# Fitting a minibinder to a DUF3658 domain

A surface that mixes exposed methionines with charges of both signs poses a double problem: a partner has to cover nonpolar atoms while compensating the polar groups it deprives of water. Such a site, on a DUF3658 domain-containing protein from Gammaproteobacteria, was the target of a 67-residue minibinder. All structures and binding effects described here were computed, not measured.

Target sequence: MDEAPIPNPPLSARERSLLAKLSSAELEAIDSAVLSCTHSRWRKAAMVVSLSMETLSQQYPEFSDVFYAERVRALVGSGKLESQGNLAYMRFSEVRQTHEA

Starting binder: MTPKEKARAIREEFERIVDAGASFSRELYEKAKELIKNPKLAKEDRFTLRYMIGEMEDFFAAEEAAQ

Modelled complex:
């Protein structure tokens, strides 16, 4: 573990602009694809980001790991994912799909 | 194998080892270290290799400290 890990940076100005141009349907499709890269068992947030990039990079080549880390945090915030560890550090945190009754 | 196929194979083995709670092999680590030198890797594959290399290095360091 690094002595002083650096938290994920915020979205770049370019990425914020591209995000603002997405329709609600496009953003929902992106989030759905990110969710499909998660499991009921714990998975490192960095690996979820990696799989999301592999899945979506041809459609959205301009989005970085920072963008997908943000979408993971949004899915945790909306209750679609559970997390453990600090999501500001994607290599030191994990997510899994929320249990459903 | 293409560089993308090699990166995928390494990732699949990495995840298998993590899921099993097993030790990373020196062989897997060396494959990742060699592949990441390829300048033609897609950015997502480079990201993944960097992550896995870091995890394996931390594992080896922790293993050394624990003996």
């Amino acid at each position: 573990m690094d002595e002083a890990p650096i938290p994920n940076p915020p979205l770049s100005a370019r990425e914020r602009s591209l995000l603002a141009k997405l329709s609600s349907a496009e953003l929902e499709a992106i989030d759905s694809a990110v969710l499909s890269c998660t499991h009921s068992r714990w998975r490192k947030a960095a690996m979820v980001v990696s799989l999301s990039m592999e899945t979506l990079s041809q459609q959205y080549p301009e989005f970085s790991d920072v963008f997908y880390a943000e979408r993971v945090r949004a899915l945790v915030g909306s209750g679609k994912l559970e997390s453990q560890g600090n999501l500001a550090y994607m290599r030191f945190s994990e997510v899994r799909q929320t249990h459903e009754a | 194998m293409t560089p993308k196929e090699k990166a995928r194979a390494i990732r699949e083995e990495f995840e298998r080892i993590v899921d099993a709670g097993a030790s990373f092999s020196r062989e897997l680590y060396e494959k990742a270290k060699e592949l990441i030198k390829n300048p033609k890797l897609a950015k997502e594959d480079r990201f993944t290799l960097r992550y896995m290399i870091g995890e394996m290095e931390d594992f080896f360091a922790a293993e050394e400290a624990a003996q």

From the binder's first helix, Arg11, Phe14 and Glu15 gathered around target Met47, while Arg11, Glu15 and Asp19 paired with target Glu54, Arg43 and Arg41, respectively. Its third helix laid Phe47 and Tyr51 against the site. Each step mutated the baseline, meaning the best binder so far.

## Step 1: tyrosine for Lys43, methionine for Glu55

Introducing tyrosine in place of Lys43 and methionine in place of Glu55 gave much looser predicted binding. In the third helix, Lys43 had touched target Met53 and hydrogen-bonded to the backbone of target Pro61 and Phe63, while Glu55 grazed target Lys44 and Arg91. The variant could not be placed reliably, and neither mutation could be blamed alone.

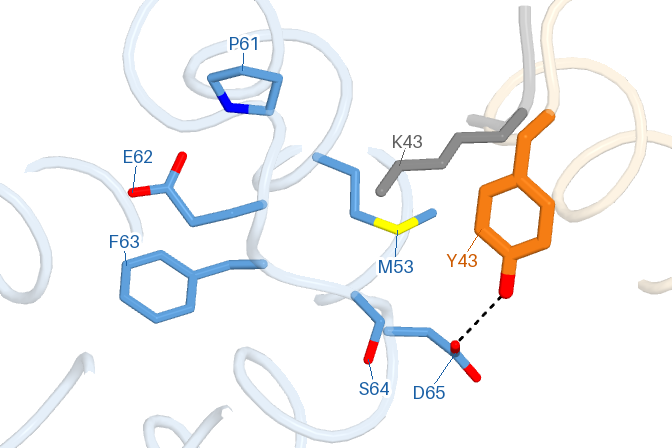
Tyrosine in place of Lys43 near target Met53, Pro61 and Phe63, with the old side chain gray, the new orange and target residues blue. Here and below, any dashes link polar atoms that lie close in one sampled model; the text follows the consensus of the predictions, so the two can differ.

## Step 2: phenylalanine for Lys43

The variant with phenylalanine in place of Lys43 was predicted to bind less tightly than the baseline. Its position was uncertain, but a phenyl ring cannot donate hydrogen bonds to backbone carbonyls, which may explain the loss.

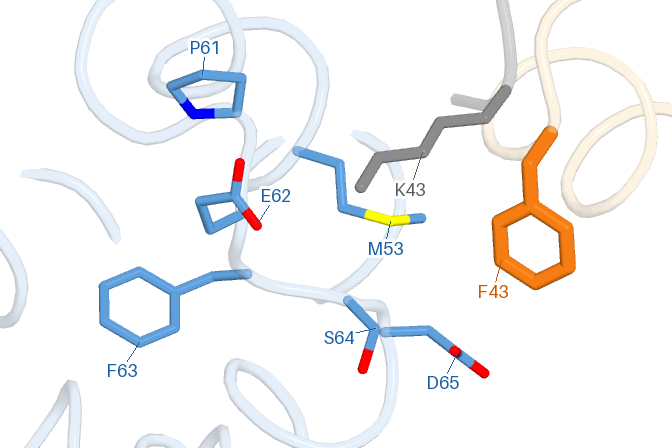
Phenylalanine in place of Lys43, beside target Met53 and Pro61 through Asp65.

## Step 3: tryptophan for Glu55

Next to the baseline, the variant with tryptophan in place of Glu55 bound far worse in the model. No dependable complex emerged. Like methionine earlier, tryptophan removed a negative charge that probably complemented target Lys44 and Arg91.

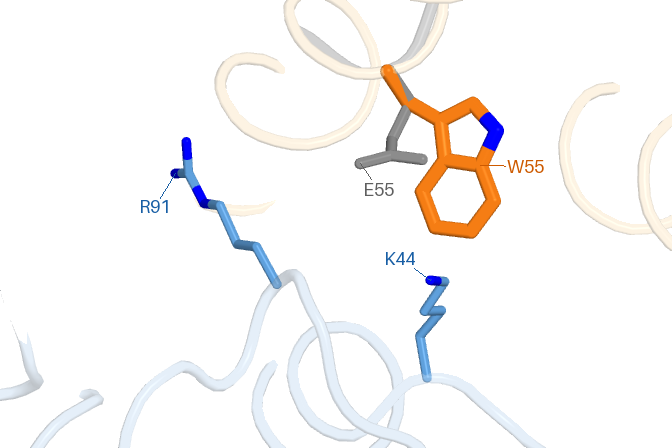
Tryptophan in place of Glu55, overlaid on the earlier pose near target Lys44 and Arg91.

## Step 4: phenylalanine for Tyr51, aspartate for Glu55

With phenylalanine in place of Tyr51 and aspartate in place of Glu55, predicted binding became much tighter. The ring kept its contacts with target Ala46, Met47 and Arg91 and added Lys44. The shorter acid formed salt bridges to target Lys44 and Arg91, which glutamate had only brushed. These bridges offered a plausible explanation, though neither mutation was tested separately. Both were carried forward.

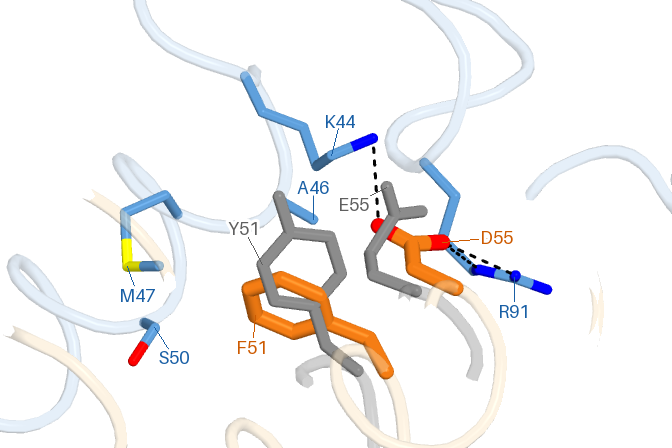
Phenylalanine in place of Tyr51 and aspartate in place of Glu55, with target Lys44, Met47 and Arg91.

## Step 5: arginine for Lys4

The variant with arginine in place of Lys4 was predicted to bind more tightly and became the baseline. Either side chain at this first-helix position scarcely reached target Glu54. Binder Arg8, however, gained a salt bridge to that glutamate, suggesting an indirect benefit.

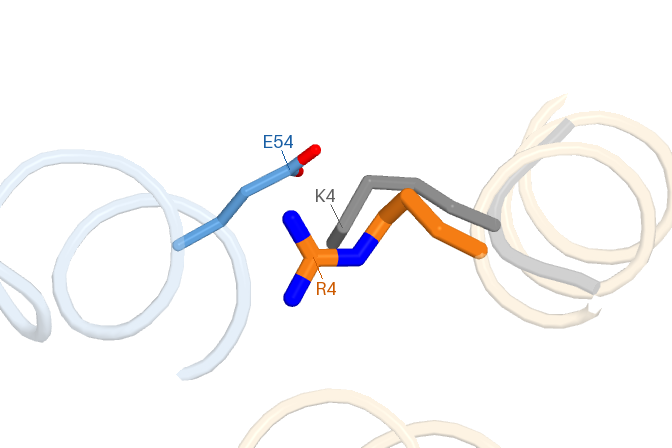
Arginine in place of Lys4, near target Glu54.

## Step 6: asparagine for Asp19

Compared with the baseline, asparagine in place of Asp19 gave better computed binding and was kept. The salt bridge to target Arg41 disappeared, leaving the amide without a lasting partner, while binder Arg11 gained a hydrogen bond to target Ser50. The old ion pair may have done little to repay its cost in lost hydration.

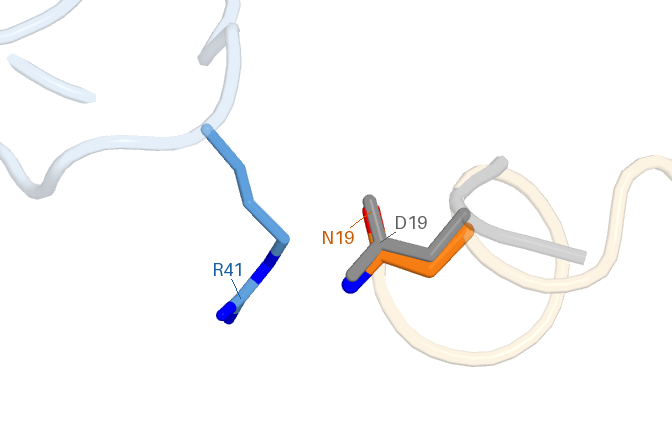
Asparagine in place of Asp19, near target Arg41.

## Step 7: valine for Ala7 and Met52, glutamate for Arg16

Introducing valine in place of both Ala7 and Met52, with glutamate in place of Arg16, tightened predicted binding. None of these positions, spread over the first and third helices, steadily touched the target before or after. Binder Arg4 and Glu44 gained contact with target Glu54, but binder Asp45 also approached that like charge, and packing was lost from binder Thr48 and Phe51 to target Ser50 and Arg91, respectively. These mixed shifts left the gain unexplained. All three mutations were retained.

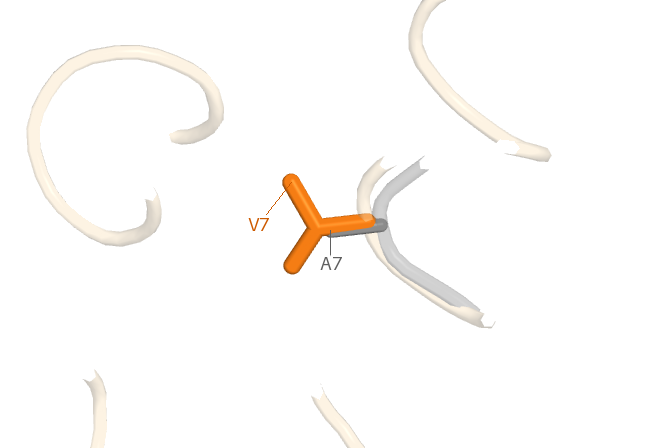
Valine in place of Ala7, with no target residue close enough to draw.

## Step 8: aspartate for Glu15

The variant with aspartate in place of Glu15 was predicted to bind far less tightly. Glutamate had paired with target Arg43 while resting against Met47. The variant's orientation was unresolved, but because the charge was unchanged, shorter reach was a likely cause.

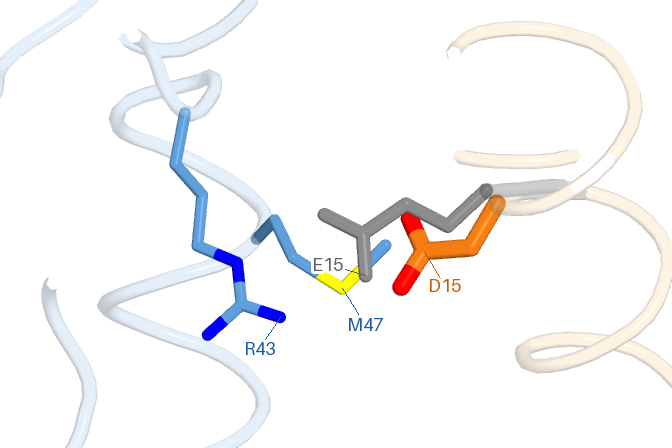
Aspartate in place of Glu15, overlaid on the earlier pose near target Arg43 and Met47.

## Step 9: lysine for Asp55

Against the baseline, lysine in place of Asp55 gave far worse modelled binding, with no trustworthy arrangement of the complex. A cation replaced the acid bridging target Lys44 and Arg91, presumably turning attraction into repulsion.

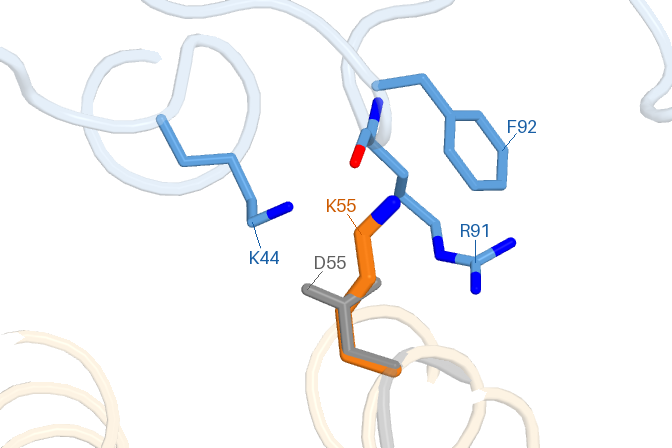
Lysine in place of Asp55, overlaid on the earlier pose near target Lys44, Arg91 and Phe92.

## Step 10: phenylalanine for Arg8

With phenylalanine in place of Arg8, predicted binding loosened. The salt bridge to target Glu54 gave way to a glancing contact, and binder Arg4 and Arg11 lost packing against target Glu54 and Leu51, respectively. A nonpolar ring was apparently a poor partner for the carboxylate.

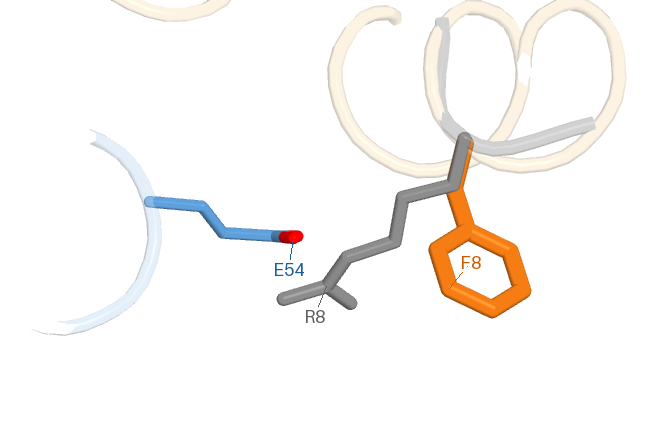
Phenylalanine in place of Arg8, near target Glu54.

## Step 11: glutamine for Asp55

The variant with glutamine in place of Asp55 was computed to bind far less tightly. The amide hydrogen-bonded to the backbone of target Arg91, but both salt bridges vanished, as did contacts from binder Arg11 and Phe51 to target Ser50. Polarity without charge seemed insufficient here.

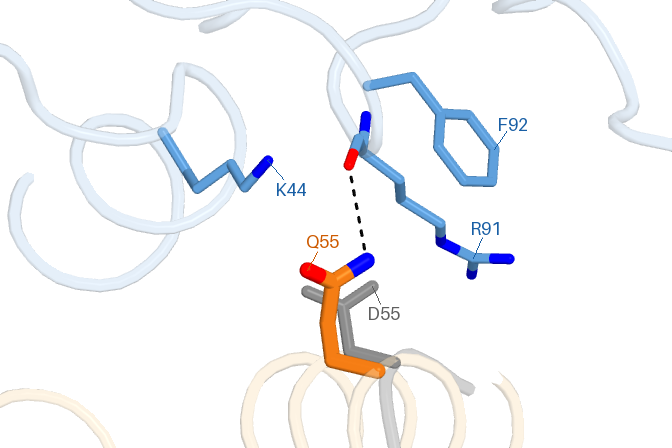
Glutamine in place of Asp55, near target Lys44, Arg91 and Phe92.

## Step 12: serine for Arg4, isoleucine for Phe47, alanine for Gly54

Relative to the baseline, serine in place of Arg4, isoleucine in place of Phe47 and alanine in place of Gly54 gave far worse predicted binding. Arg4 had leaned on target Glu54, Phe47 had nestled among target Val49, Ser50, Met53, Asp65 and Met90, and the Gly54 backbone had hydrogen-bonded to target Arg91. With three changes and no credible structure, the cause remained open.

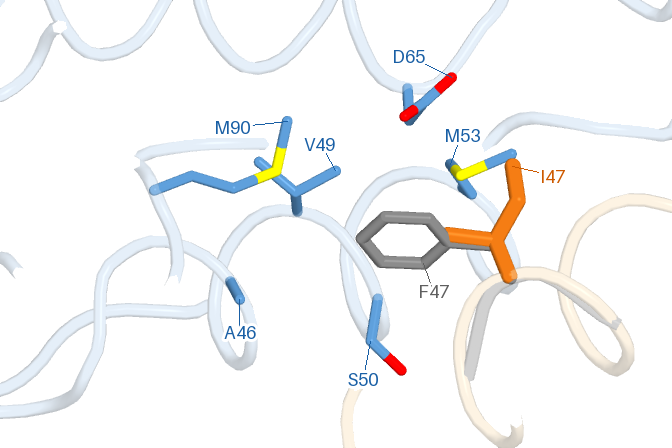
Isoleucine in place of Phe47, overlaid on the earlier pose near target Val49, Met53 and Met90.

## Step 13: tryptophan for Arg4, methionine for Phe51, asparagine for Asp58

Introducing tryptophan in place of Arg4, methionine in place of Phe51 and asparagine in place of Asp58 greatly loosened predicted binding and left the geometry uncertain. Besides altering a neighbor of target Glu54, this removed a ring lying on target Lys44, Ala46, Met47 and Ser50, and an acid paired with target Arg91. Any of these could have mattered.

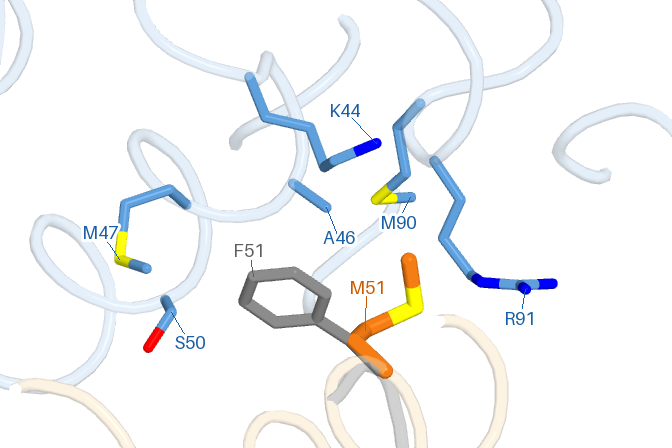
Methionine in place of Phe51, overlaid on the earlier pose near target Lys44, Ala46 and Met47.

## Step 14: glycine for Asp55, tryptophan for Asp58

The variant with glycine in place of Asp55 and tryptophan in place of Asp58 was predicted to bind far less tightly, and found no convincing placement. Both acids serving the target's Lys44 and Arg91 patch were gone, and glycine may also have destabilized the helix.

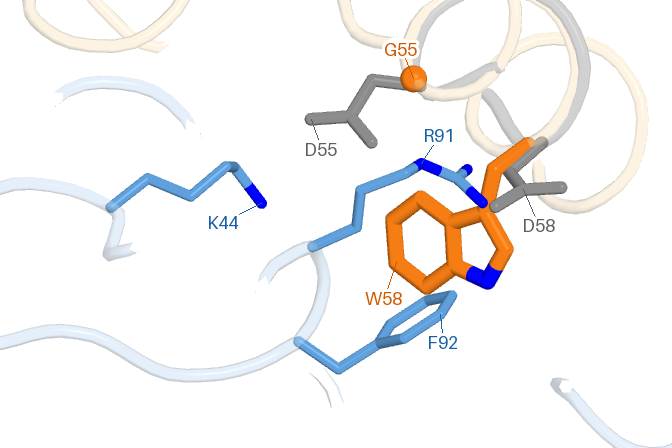
Glycine in place of Asp55 and tryptophan in place of Asp58, overlaid on the earlier pose near target Lys44, Arg91 and Phe92.

## Step 15: methionine for Arg11, leucine for Thr48

Next to the baseline, methionine in place of Arg11 with leucine in place of Thr48 gave far worse computed binding. Methionine still touched target Met47 and Leu51, and leucine met target Met47 and Ser50. However, both original hydrogen bonds to Ser50 were lost, along with the bridge from Arg11 to target Glu54. Nonpolar packing apparently could not compensate, even with a new bridge from binder Arg4 to that glutamate.

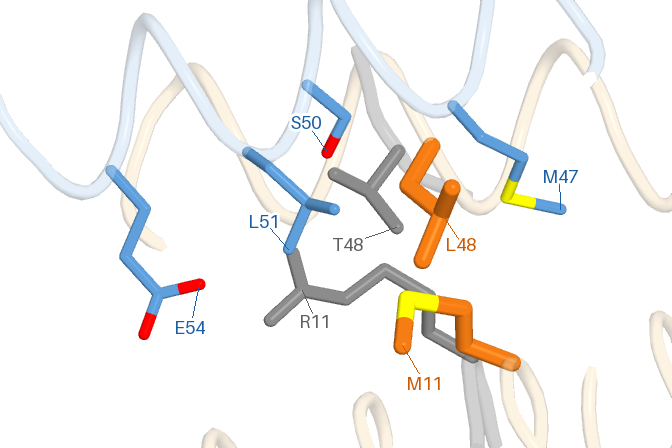
Methionine in place of Arg11 and leucine in place of Thr48, with target Met47, Ser50, Leu51 and Glu54.

## Step 16: glutamine for Asp58

With glutamine in place of Asp58, predicted binding held about steady. The salt bridge to target Arg91 became a hydrogen bond and contact with target Phe92 appeared, while binder Phe51 lost touch with target Ser50. The changes seemed to balance, and the baseline kept aspartate.

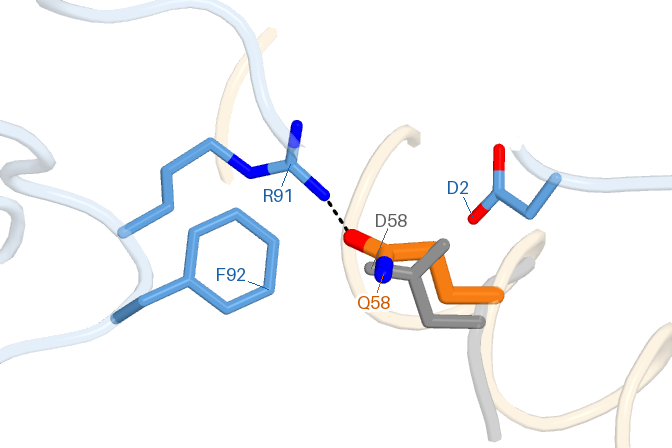
Glutamine in place of Asp58, near target Asp2, Arg91 and Phe92.

## Step 17: glutamate for Phe47

The variant with glutamate in place of Phe47 was predicted to bind far less tightly, with no well-defined complex. A carboxylate was probably ill suited to sit among target Val49, Met53 and Met90, beside the target's acidic Asp65.

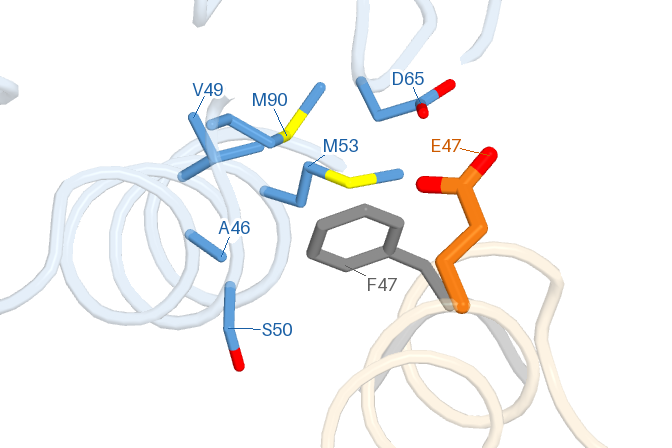
Glutamate in place of Phe47, overlaid on the earlier pose near target Val49, Met53, Asp65 and Met90.

## Step 18: histidine for Arg4, tryptophan for Phe14, glutamine for Glu15

Against the baseline, histidine in place of Arg4, tryptophan in place of Phe14 and glutamine in place of Glu15 gave far worse modelled binding. Histidine only skimmed target Glu54, the other two hardly reached target Met47, and the bridge to target Arg43 was lost. The first helix seemed to loosen its hold, though no single mutation could be held responsible.

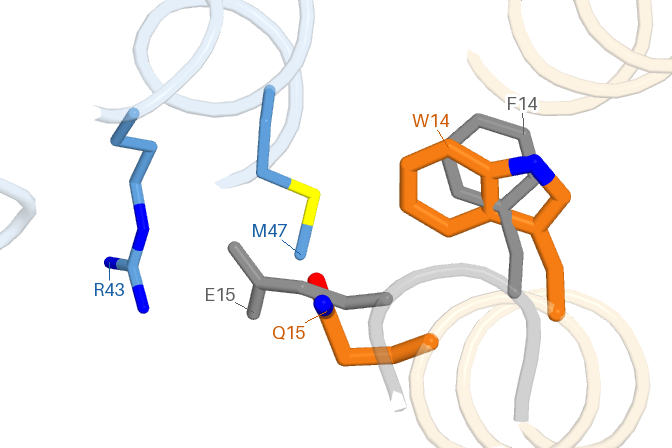
Tryptophan in place of Phe14 and glutamine in place of Glu15, near target Arg43 and Met47.

## Step 19: histidine for Phe47

Introducing histidine in place of Phe47 gave much looser predicted binding. The imidazole kept most of the old contacts and hydrogen-bonded to target Asp65 and the backbone of target Ala46, but no longer reached target Met90. The new bonds probably did not repay the burial of a smaller, more polar ring.

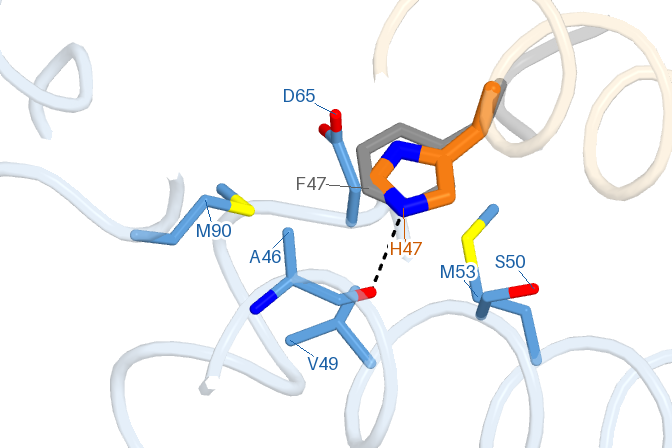
Histidine in place of Phe47, among target Ala46, Met53, Asp65 and Met90.

## The resulting binder and the site's preferences

The best design emerged at step 7 and was predicted to bind far better than the start, through a confidently modelled interface. Its new residues were Arg4, Val7, Glu16, Asn19, Phe51, Val52 and Asp55.

Final binder: MTPREKVRAIREEFEEIVNAGASFSRELYEKAKELIKNPKLAKEDRFTLRFVIGDMEDFFAAEEAAQ

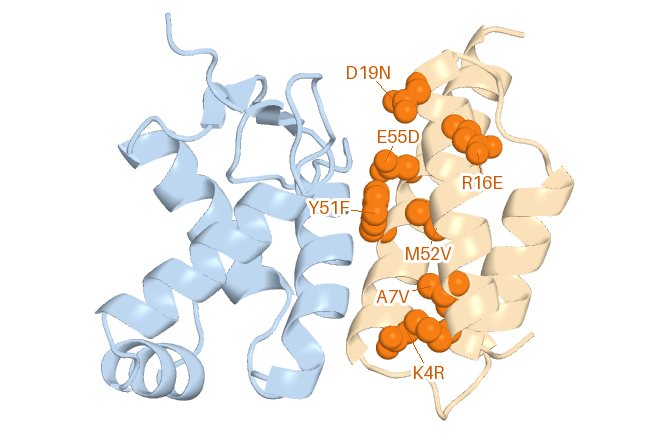
The final complex, with the target pale blue, the binder pale orange and side chains that differ from the start as orange spheres.

The predictions favored a nonpolar center, with binder Phe47 against target Val49, Met53 and Met90, and binder Phe14 and Phe51 around target Met47. Around it they favored complementary charges of suitable length: aspartate at binder position 55 for target Lys44 and Arg91, glutamate at 15 for target Arg43, and arginines at 4, 8 and 11 near target Glu54. Hydrogen bonds from binder Lys43 to the target backbone, Glu44 to target Ser57, and Arg11 and Thr48 to target Ser50 rounded out the interface.

The predictions disfavored polar residues at binder position 47, neutral or positive ones at 55, a shorter acid at 15, and aromatic rings at 8 or 43. Salt bridges appeared unequal in value: an amide was costly at binder position 55, tolerated at 58 and preferred at 19.